Shaping a nanobody against a bacterial ferredoxin subunit

How does a small protein grip a surface where charged side chains sit among greasy ones? Charged groups need partners to repay the water they lose, while nonpolar patches need close cover. That is the problem posed by this target, a gammaproteobacterial ferredoxin subunit of a nitrite reductase or ring-hydroxylating dioxygenase, possibly one domain of it. Structures and outcomes here are all computed, reflecting a prediction model's judgment of each interface and no measurement.

Target: MSTTPTPGASALDKRKLLVCASADLTDRQHRIIPVLFKHEPQSAIVLRHGGQVFAYLNQCVHMVRRLDCMHDAVFDAEHEHLRCSMHGIVYDPTTGESLSVLCSGERLEPLRSMEIDGQVYLVDKRVTSPT

Starting nanobody: QVQLVESGGGLVRTGGSLRLSCAASGSISDDHDMKWYRQAPGLQREWIATIDDEGNTNYASSVEGRFTGSRENEETVYLYLNNLEPEDTAVYYCEVDDFDTNENYWGQGTQVTVSS

Computed backbone of the complex, before any changes:
Amino acid sequence: MSTTPTPGASALDKRKLLVCASADLTDRQHRIIPVLFKHEPQSAIVLRHGGQVFAYLNQCVHMVRRLDCMHDAVFDAEHEHLRCSMHGIVYDPTTGESLSVLCSGERLEPLRSMEIDGQVYLVDKRVTSPT
Amino acid sequence: QVQLVESGGGLVRTGGSLRLSCAASGSISDDHDMKWYRQAPGLQREWIATIDDEGNTNYASSVEGRFTGSRENEETVYLYLNNLEPEDTAVYYCEVDDFDTNENYWGQGTQVTVSS
């Protein structure tokens, strides 16, 4: 039960995984990067919306598949929502929550991110570089 | 279970100020973000501010320079709303992403109404 990290330990264990320069992630745009999530090969969706960076595990809640598995696009055509290419589940980009009736109450797994000194990072302790 | 309670909403004149608070009951991890959203009638919920576990803040461009977030402690954050305009009228929600438990929690919201 004492597995929760202390504030100091949590700060020391944070890893910075560089995603891109801040200038390269414009509003309503995204990147998909390879990661290890809990030591398993996965990818992360990193996006900007309303000026803020949000990041999610690229794993649809309906089926355990990448959102971009059928097409290489993650945002819908209007760049308003994220969309799973397999079954069309729609997600709020700022919360990761499903907006589709089928998966009501489900959400994408958020990953912790940081934007500092003109760079965008993942700083989630479950996420490491694949190499 | 974590429960979030927002408070501090109310009716204020254009140009006025309010302080919203969000207090968590129950245990949240040291590795979390506390966020503010708002929802005006008929519109989608809008992200407006993030306050991380270290007190660093980020703001939506729509409120930057007018709204200020701060952290009192691990369970409580504030949002100072300054120079309010009628378009700021909305229900303001607090949300927590807990990155250790992979849970998120929403408050019930507090109404802010800005009159001319």

Numbering runs sequentially along each chain, without an antibody scheme, and mutations are always in the binder. Each round modifies the running best, initially the starting nanobody.

Problem: In round 1, what do p.Phe99Trp and p.Asp100Phe do in CDR3?

Solution: The pair is computed to be strongly unfavorable and is dropped. Phe99 lies against target Pro110, Leu111 and Arg112, and Asp100 forms a salt bridge with target Lys125. The variant has no reliable placement, perhaps because of the added bulk or the lost charge.

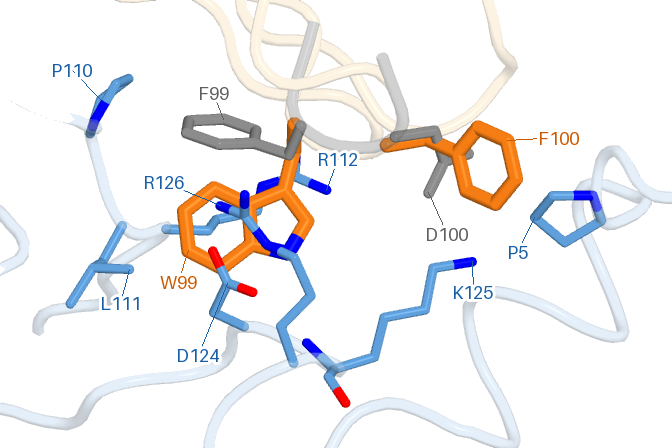
Mutations p.Phe99Trp and p.Asp100Phe overlaid on the earlier pose near target Arg112 and Lys125, with old side chains gray, new ones orange and target residues blue. These views use one predicted model apiece and draw its polar contacts as dashes; the text follows the consensus of the predictions, so the two can differ.

Problem: How does CDR1 respond to p.Asp30Met and p.Asp33Thr?

Solution: The variant underperforms badly in silico and is discarded. Asp30 has no consistent partner, whereas Asp33 pairs with target Arg112. Threonine cannot supply that charge, a plausible reason why the model finds no convincing complex.

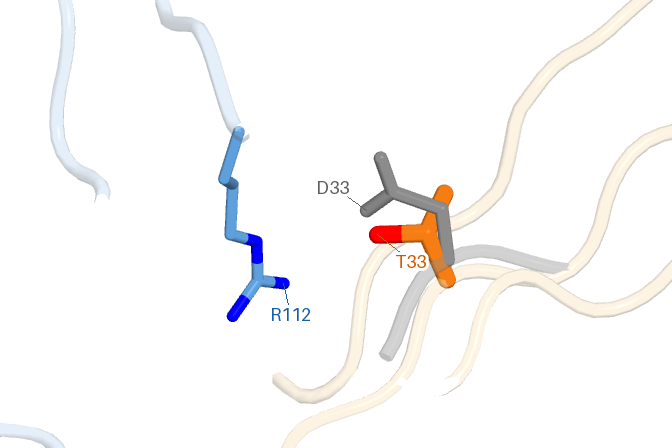
Mutation p.Asp33Thr overlaid on the earlier pose beside target Arg112.

Problem: What follows from p.Asp52Tyr and p.Glu54His in CDR2, with p.Asn104Tyr in CDR3?

Solution: This combination is computed to be favorable and becomes the running best. Where Asp52 only grazes target Arg112, Tyr52 hydrogen-bonds to target Gln52, as binder Thr50 now does too. Binder position 54 finds no regular partner before or after. Tyr104 rests against target Arg107 but lacks the asparagine's hydrogen bond. The credit cannot be divided among the mutations.

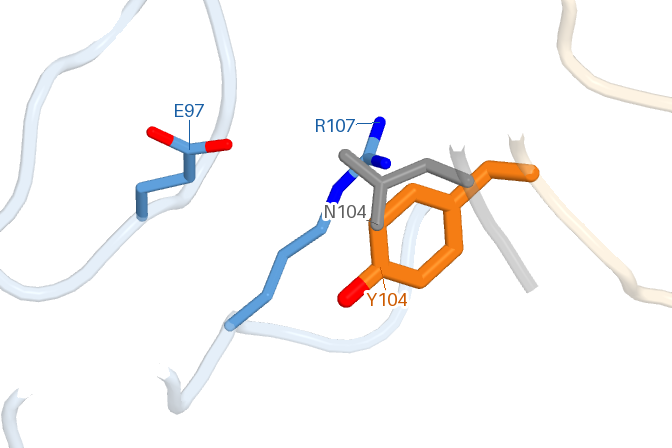
Mutation p.Asn104Tyr with target Glu97 and Arg107.

Problem: Can CDR3 accommodate p.Asp97Lys, p.Phe99Pro and p.Asn102Ser?

Solution: Together they are computed to be highly unfavorable and are left behind. Asp97 pairs with target Arg107, Phe99 covers target Arg112, and Asn102 hydrogen-bonds to target Arg126. Reversing a charge, removing a ring and shortening a polar side chain could each contribute to the uncertain pose.

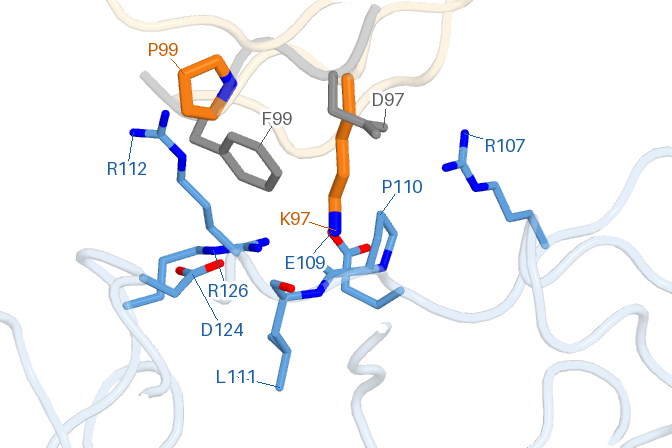
Mutations p.Asp97Lys and p.Phe99Pro overlaid on the earlier pose near target Arg107, Pro110 and Arg112.

Problem: What happens when p.Tyr104Phe alone removes a hydroxyl from CDR3?

Solution: The variant underperforms in silico, so tyrosine stays. Both rings lean on target Arg107, and the contacts do not explain the difference.

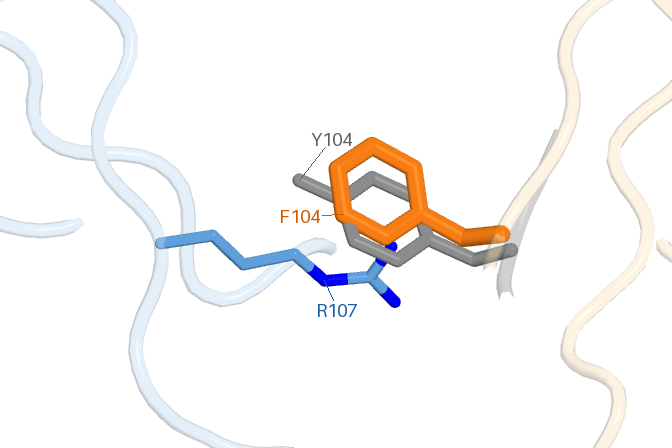
Mutation p.Tyr104Phe beside target Arg107.

Problem: How do p.Asp31Gln in CDR1 and p.Thr50Asn in CDR2 fare?

Solution: They underperform by a wide margin in silico and are not kept. Asp31 forms salt bridges with target Arg15, Arg112 and Lys125, and Thr50 hydrogen-bonds to target Gln52. The variant cannot be placed with confidence, possibly because neutral glutamine is a poor match for that positive cluster.

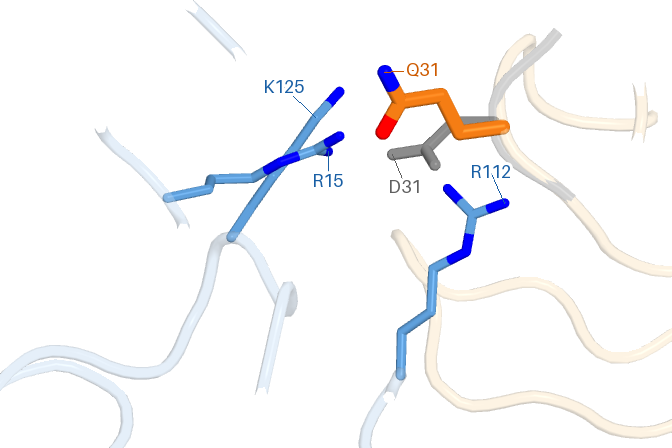
Mutation p.Asp31Gln overlaid on the earlier pose among target Arg15, Arg112 and Lys125.

Problem: What is the effect of p.Asn102Tyr in CDR3?

Solution: It outperforms the running best in silico and takes its place. Asn102 both touches and hydrogen-bonds to target Arg126, while Tyr102 keeps the contact without that bond. A ring probably offers the arginine a broader surface, and this time the gain belongs to a single mutation.

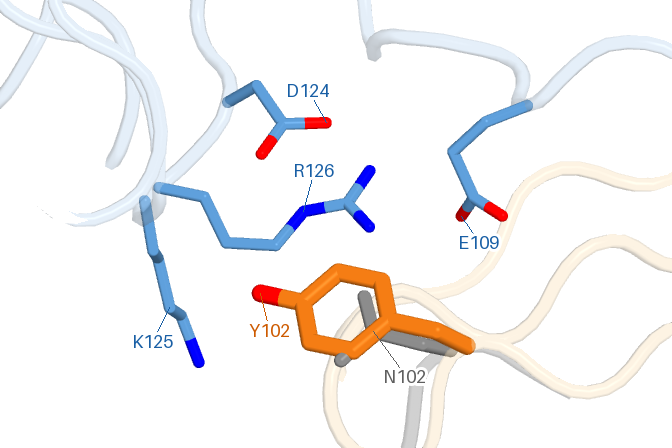
Mutation p.Asn102Tyr near target Asp124, Lys125 and Arg126.

Problem: Where does p.Asp53Ile in CDR2 lead, combined with p.Tyr102His and p.Tyr104His in CDR3?

Solution: The computed result is about level, and the running best stands. Ile53 gives up the salt bridge to target Arg112 and merely brushes it, along with target Thr6, Pro7 and Leu12. The histidines only skim the arginines that the tyrosines lie against. The binder adopts a different pose, so the tie does not show that these side chains are interchangeable.

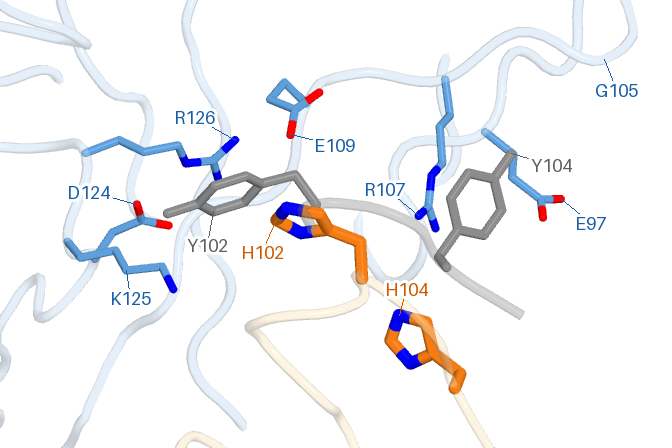
Mutations p.Tyr102His and p.Tyr104His near target Arg107 and Arg126.

Problem: What comes of p.Asp33Trp in CDR1, with p.His54Asp and p.Asn56Glu in CDR2?

Solution: The set is computed to be very unfavorable and is abandoned, with no dependable pose. His54 hardly reaches target Met114, and Asn56 has no stable contact. The loss of Asp33's salt bridge to target Arg112 is therefore the likeliest cause, though it is not isolated.

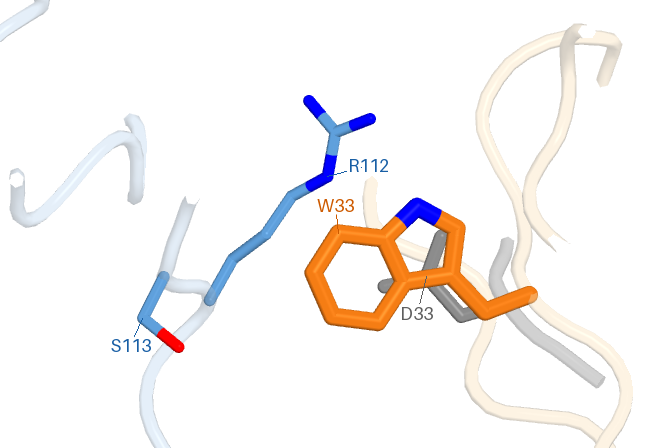
Mutation p.Asp33Trp beside target Arg112 and Ser113.

Problem: How do p.Asp53Glu in CDR2 and p.Asp97Asn in CDR3 compare with the running best?

Solution: They are computed to be roughly neutral and are not adopted. Glu53 preserves the salt bridge to target Arg112, while Asn97 exchanges a salt bridge with target Arg107 for a hydrogen bond. Both keep their partners, which may explain the tolerance.

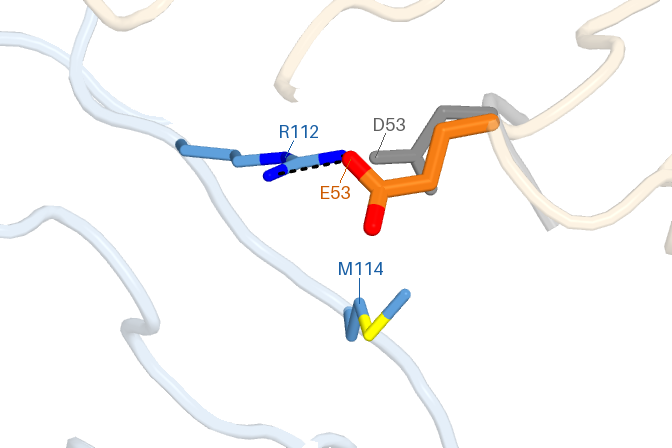
Mutation p.Asp53Glu with target Arg112 and Met114.

Problem: What results from p.Asp31Arg in CDR1 and p.Tyr52Asn in CDR2?

Solution: The pair underperforms severely in silico and is rejected. Asp31 bridges to target Arg112 and Lys125, and Tyr52 hydrogen-bonds to target Gln52. An arginine facing those positive groups would be expected to repel them, though either mutation could underlie the unreliable pose.

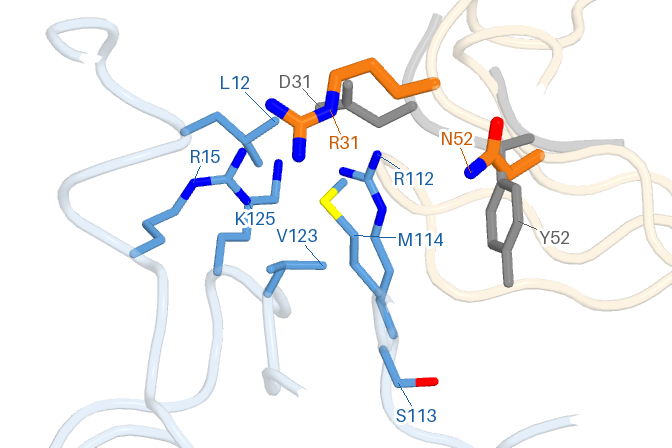
Mutations p.Asp31Arg and p.Tyr52Asn near target Arg112, Met114 and Lys125.

Problem: What about p.His32Asp, p.His54Met and p.Tyr102Glu, one in each CDR?

Solution: This trio is computed to be markedly unfavorable and goes no further. The histidines make only glancing contacts, with target Arg112 and Met114 respectively, while Tyr102 rests on target Arg126. No trustworthy complex emerges, hinting that a nearby negative charge may not replace the ring.

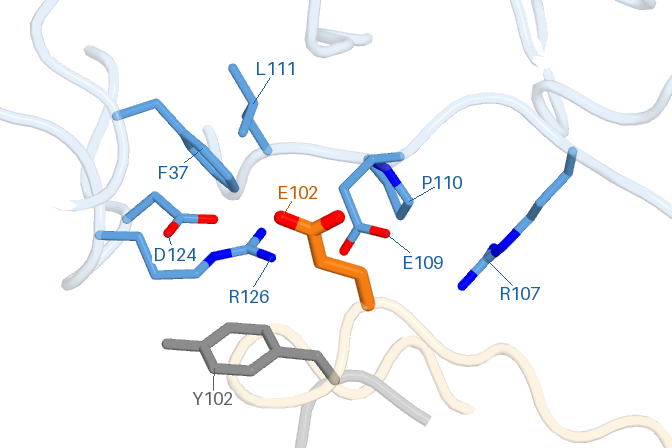
Mutation p.Tyr102Glu overlaid on the earlier pose near target Glu109, Asp124 and Arg126.

Problem: How does the binder take p.Asp33Pro in CDR1 and p.Tyr104Arg in CDR3?

Solution: It underperforms heavily in silico, and neither is retained. Proline removes the salt bridge to target Arg112 and constrains the backbone, while arginine puts a like charge where tyrosine meets target Arg107. Either could leave the pose as uncertain as it is.

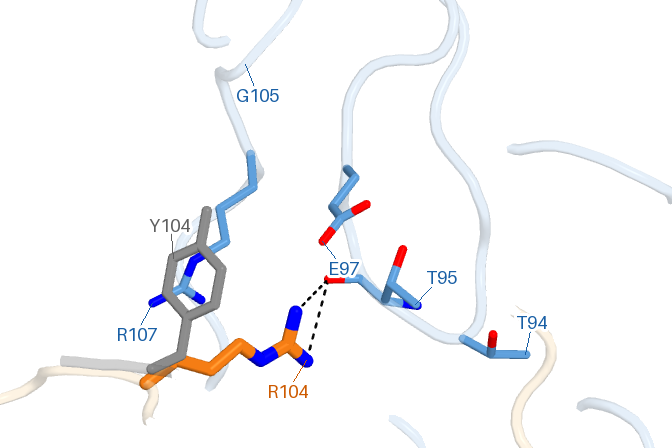
Mutation p.Tyr104Arg near target Thr95, Glu97 and Arg107.

Problem: What do p.His54Glu in CDR2 and p.Tyr104Asp in CDR3 bring?

Solution: They are computed to be strongly unfavorable and are set aside. Binder residue 54 remains peripheral, and Asp104 keeps touching target Arg107 while adding a salt bridge to it. Target Glu97 gains a salt bridge from binder Arg45 but loses its hydrogen bond with binder Trp106. These contacts do not account for so large a drop, and show that new salt bridges need not improve a prediction.

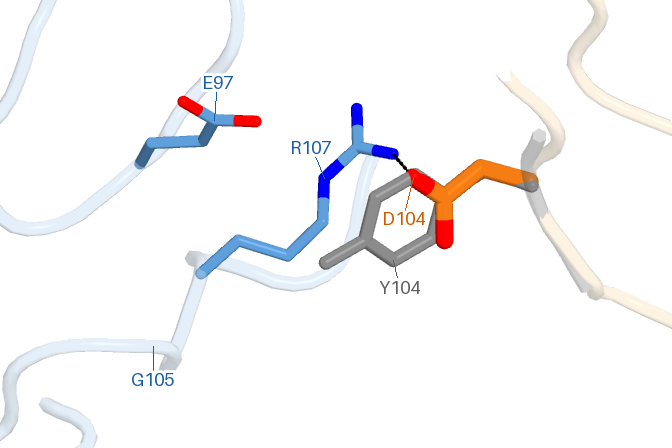
Mutation p.Tyr104Asp with target Glu97 and Arg107.

Problem: What is the verdict on p.His32Asn in CDR1 and p.Asn56Glu in CDR2?

Solution: The pair outperforms in silico and becomes the running best. Position 32 just grazes target Arg112 in either form, and position 56 has no lasting partner, so the contacts leave the gain unexplained. Glu56 also appears in round 9, a reminder that a discarded set does not condemn each member.

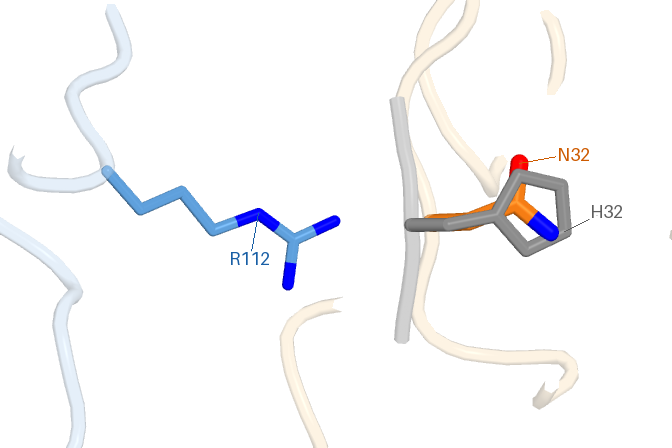
Mutation p.His32Asn beside target Arg112.

Problem: How do p.Lys35Glu in CDR1, and p.Phe99Val and p.Asp100Glu in CDR3, turn out?

Solution: They underperform sharply in silico and are dropped. Lys35 lies along target Phe54, Phe99 covers target Arg112, and Asp100 pairs with target Lys125. The model cannot settle on a pose. The charge reversal and lost ring seem more disruptive than the longer acid, but none is tested alone.

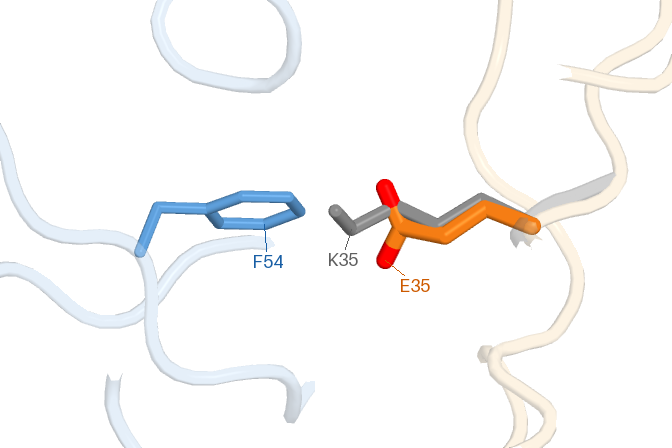
Mutation p.Lys35Glu overlaid on the earlier pose beside target Phe54.

Problem: What happens when p.Asp97Arg accompanies p.Tyr104Phe in CDR3?

Solution: The combination is computed to be favorable and is carried forward. The pose shifts. Asp97's salt bridge to target Arg107 gives way to Arg97 lying against target Phe54 and hydrogen-bonding to the backbone of target Thr94. The ring at 104 moves from target Arg107 to Pro110, a nonpolar partner suited to phenylalanine.

Elsewhere, binder Asn32 gains a backbone hydrogen bond with target Arg112, and binder Lys35 and Tyr37 bond to target Gln52. Tyr37 leaves target Thr94, and binder Asp31 releases target Lys125. Since Phe104 alone underperforms in round 5, its value probably depends on context, here Arg97 and the shifted pose.

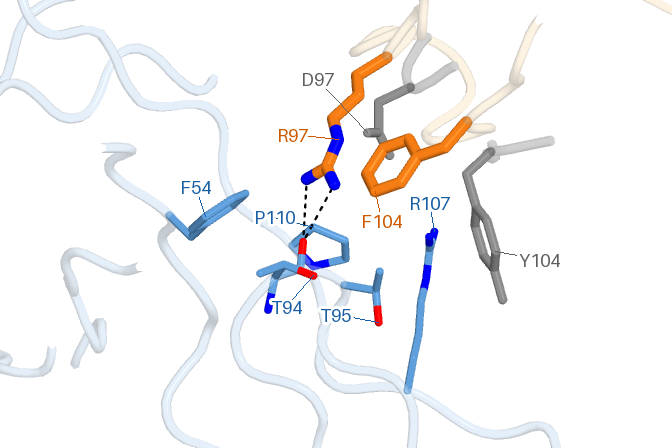
Mutations p.Asp97Arg and p.Tyr104Phe with target Phe54, Thr94, Arg107 and Pro110.

Problem: What do p.Asp33Trp and p.Lys35Leu in CDR1 do alongside p.Phe99Glu in CDR3?

Solution: They are computed to be highly unfavorable, and the running best is unchanged. Trp33 trades its predecessor's salt bridge for contact with target Arg112, Ser113, Met114 and Val123. Glu99 pairs with Arg112 and touches target Lys125, while Leu35 loses the bond to target Gln52. As the pose shifts, binder Tyr37 returns from Gln52 to target Thr94 and Thr95, and binder Asn32 loses its backbone bond. The new contacts apparently cannot repay the lost polar network.

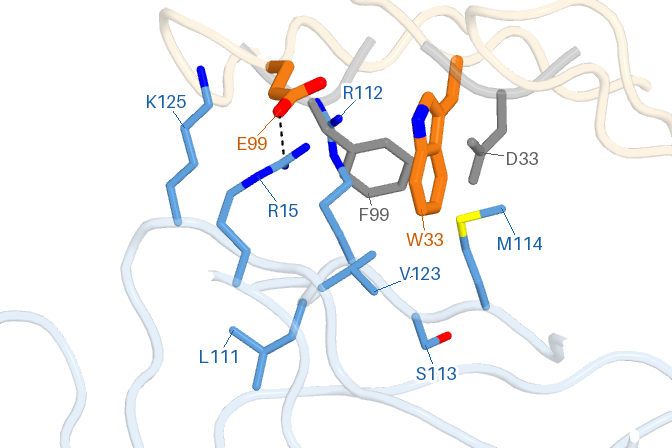
Mutations p.Phe99Glu and p.Asp33Trp near target Arg112, Met114 and Lys125.

The best design overall comes from round 17. It far outperforms the start in silico, with a confidently predicted interface, and carries p.His32Asn, p.Asp52Tyr, p.Glu54His, p.Asn56Glu, p.Asp97Arg, p.Asn102Tyr and p.Asn104Phe.

Final nanobody: QVQLVESGGGLVRTGGSLRLSCAASGSISDDNDMKWYRQAPGLQREWIATIYDHGETNYASSVEGRFTGSRENEETVYLYLNNLEPEDTAVYYCEVRDFDTYEFYWGQGTQVTVSS

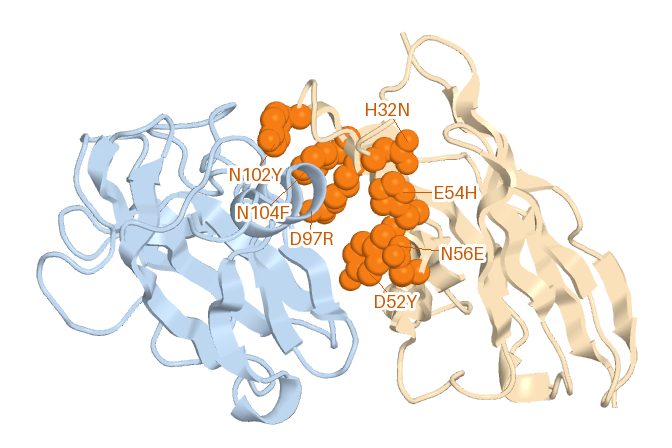
The whole final complex, with the target pale blue, the binder pale orange and side chains that differ from the start as orange spheres.

What does this target want from a binder? The predictions favor acids and a ring around target Arg112: binder Asp31, Asp33 and Asp53 form salt bridges to it, and Phe99 lies against it. Glutamate also appears tolerated at 53. Binder Asp31 reaches target Arg15 as well, and Asp100 pairs with target Lys125.

Around this center, they favor tyrosine at binder 102, which in the final model rests on target Arg126 and hydrogen-bonds to it and to target Asp124. They favor Arg97 and Phe104 together, against target Phe54 and Pro110. Binder Lys35 and Tyr37 supply hydrogen bonds to target Gln52, with Trp47 resting alongside, while binder Tyr52, Glu56 and Asn58 meet the target strand from Met114 to Ile116.

The predictions argue against removing the acid at binder 31 or 33, replacing Phe99, or putting a charge at 102 or 104. Every such variant fares far worse in silico, though each carries other mutations, so these warnings are inferences rather than isolated effects.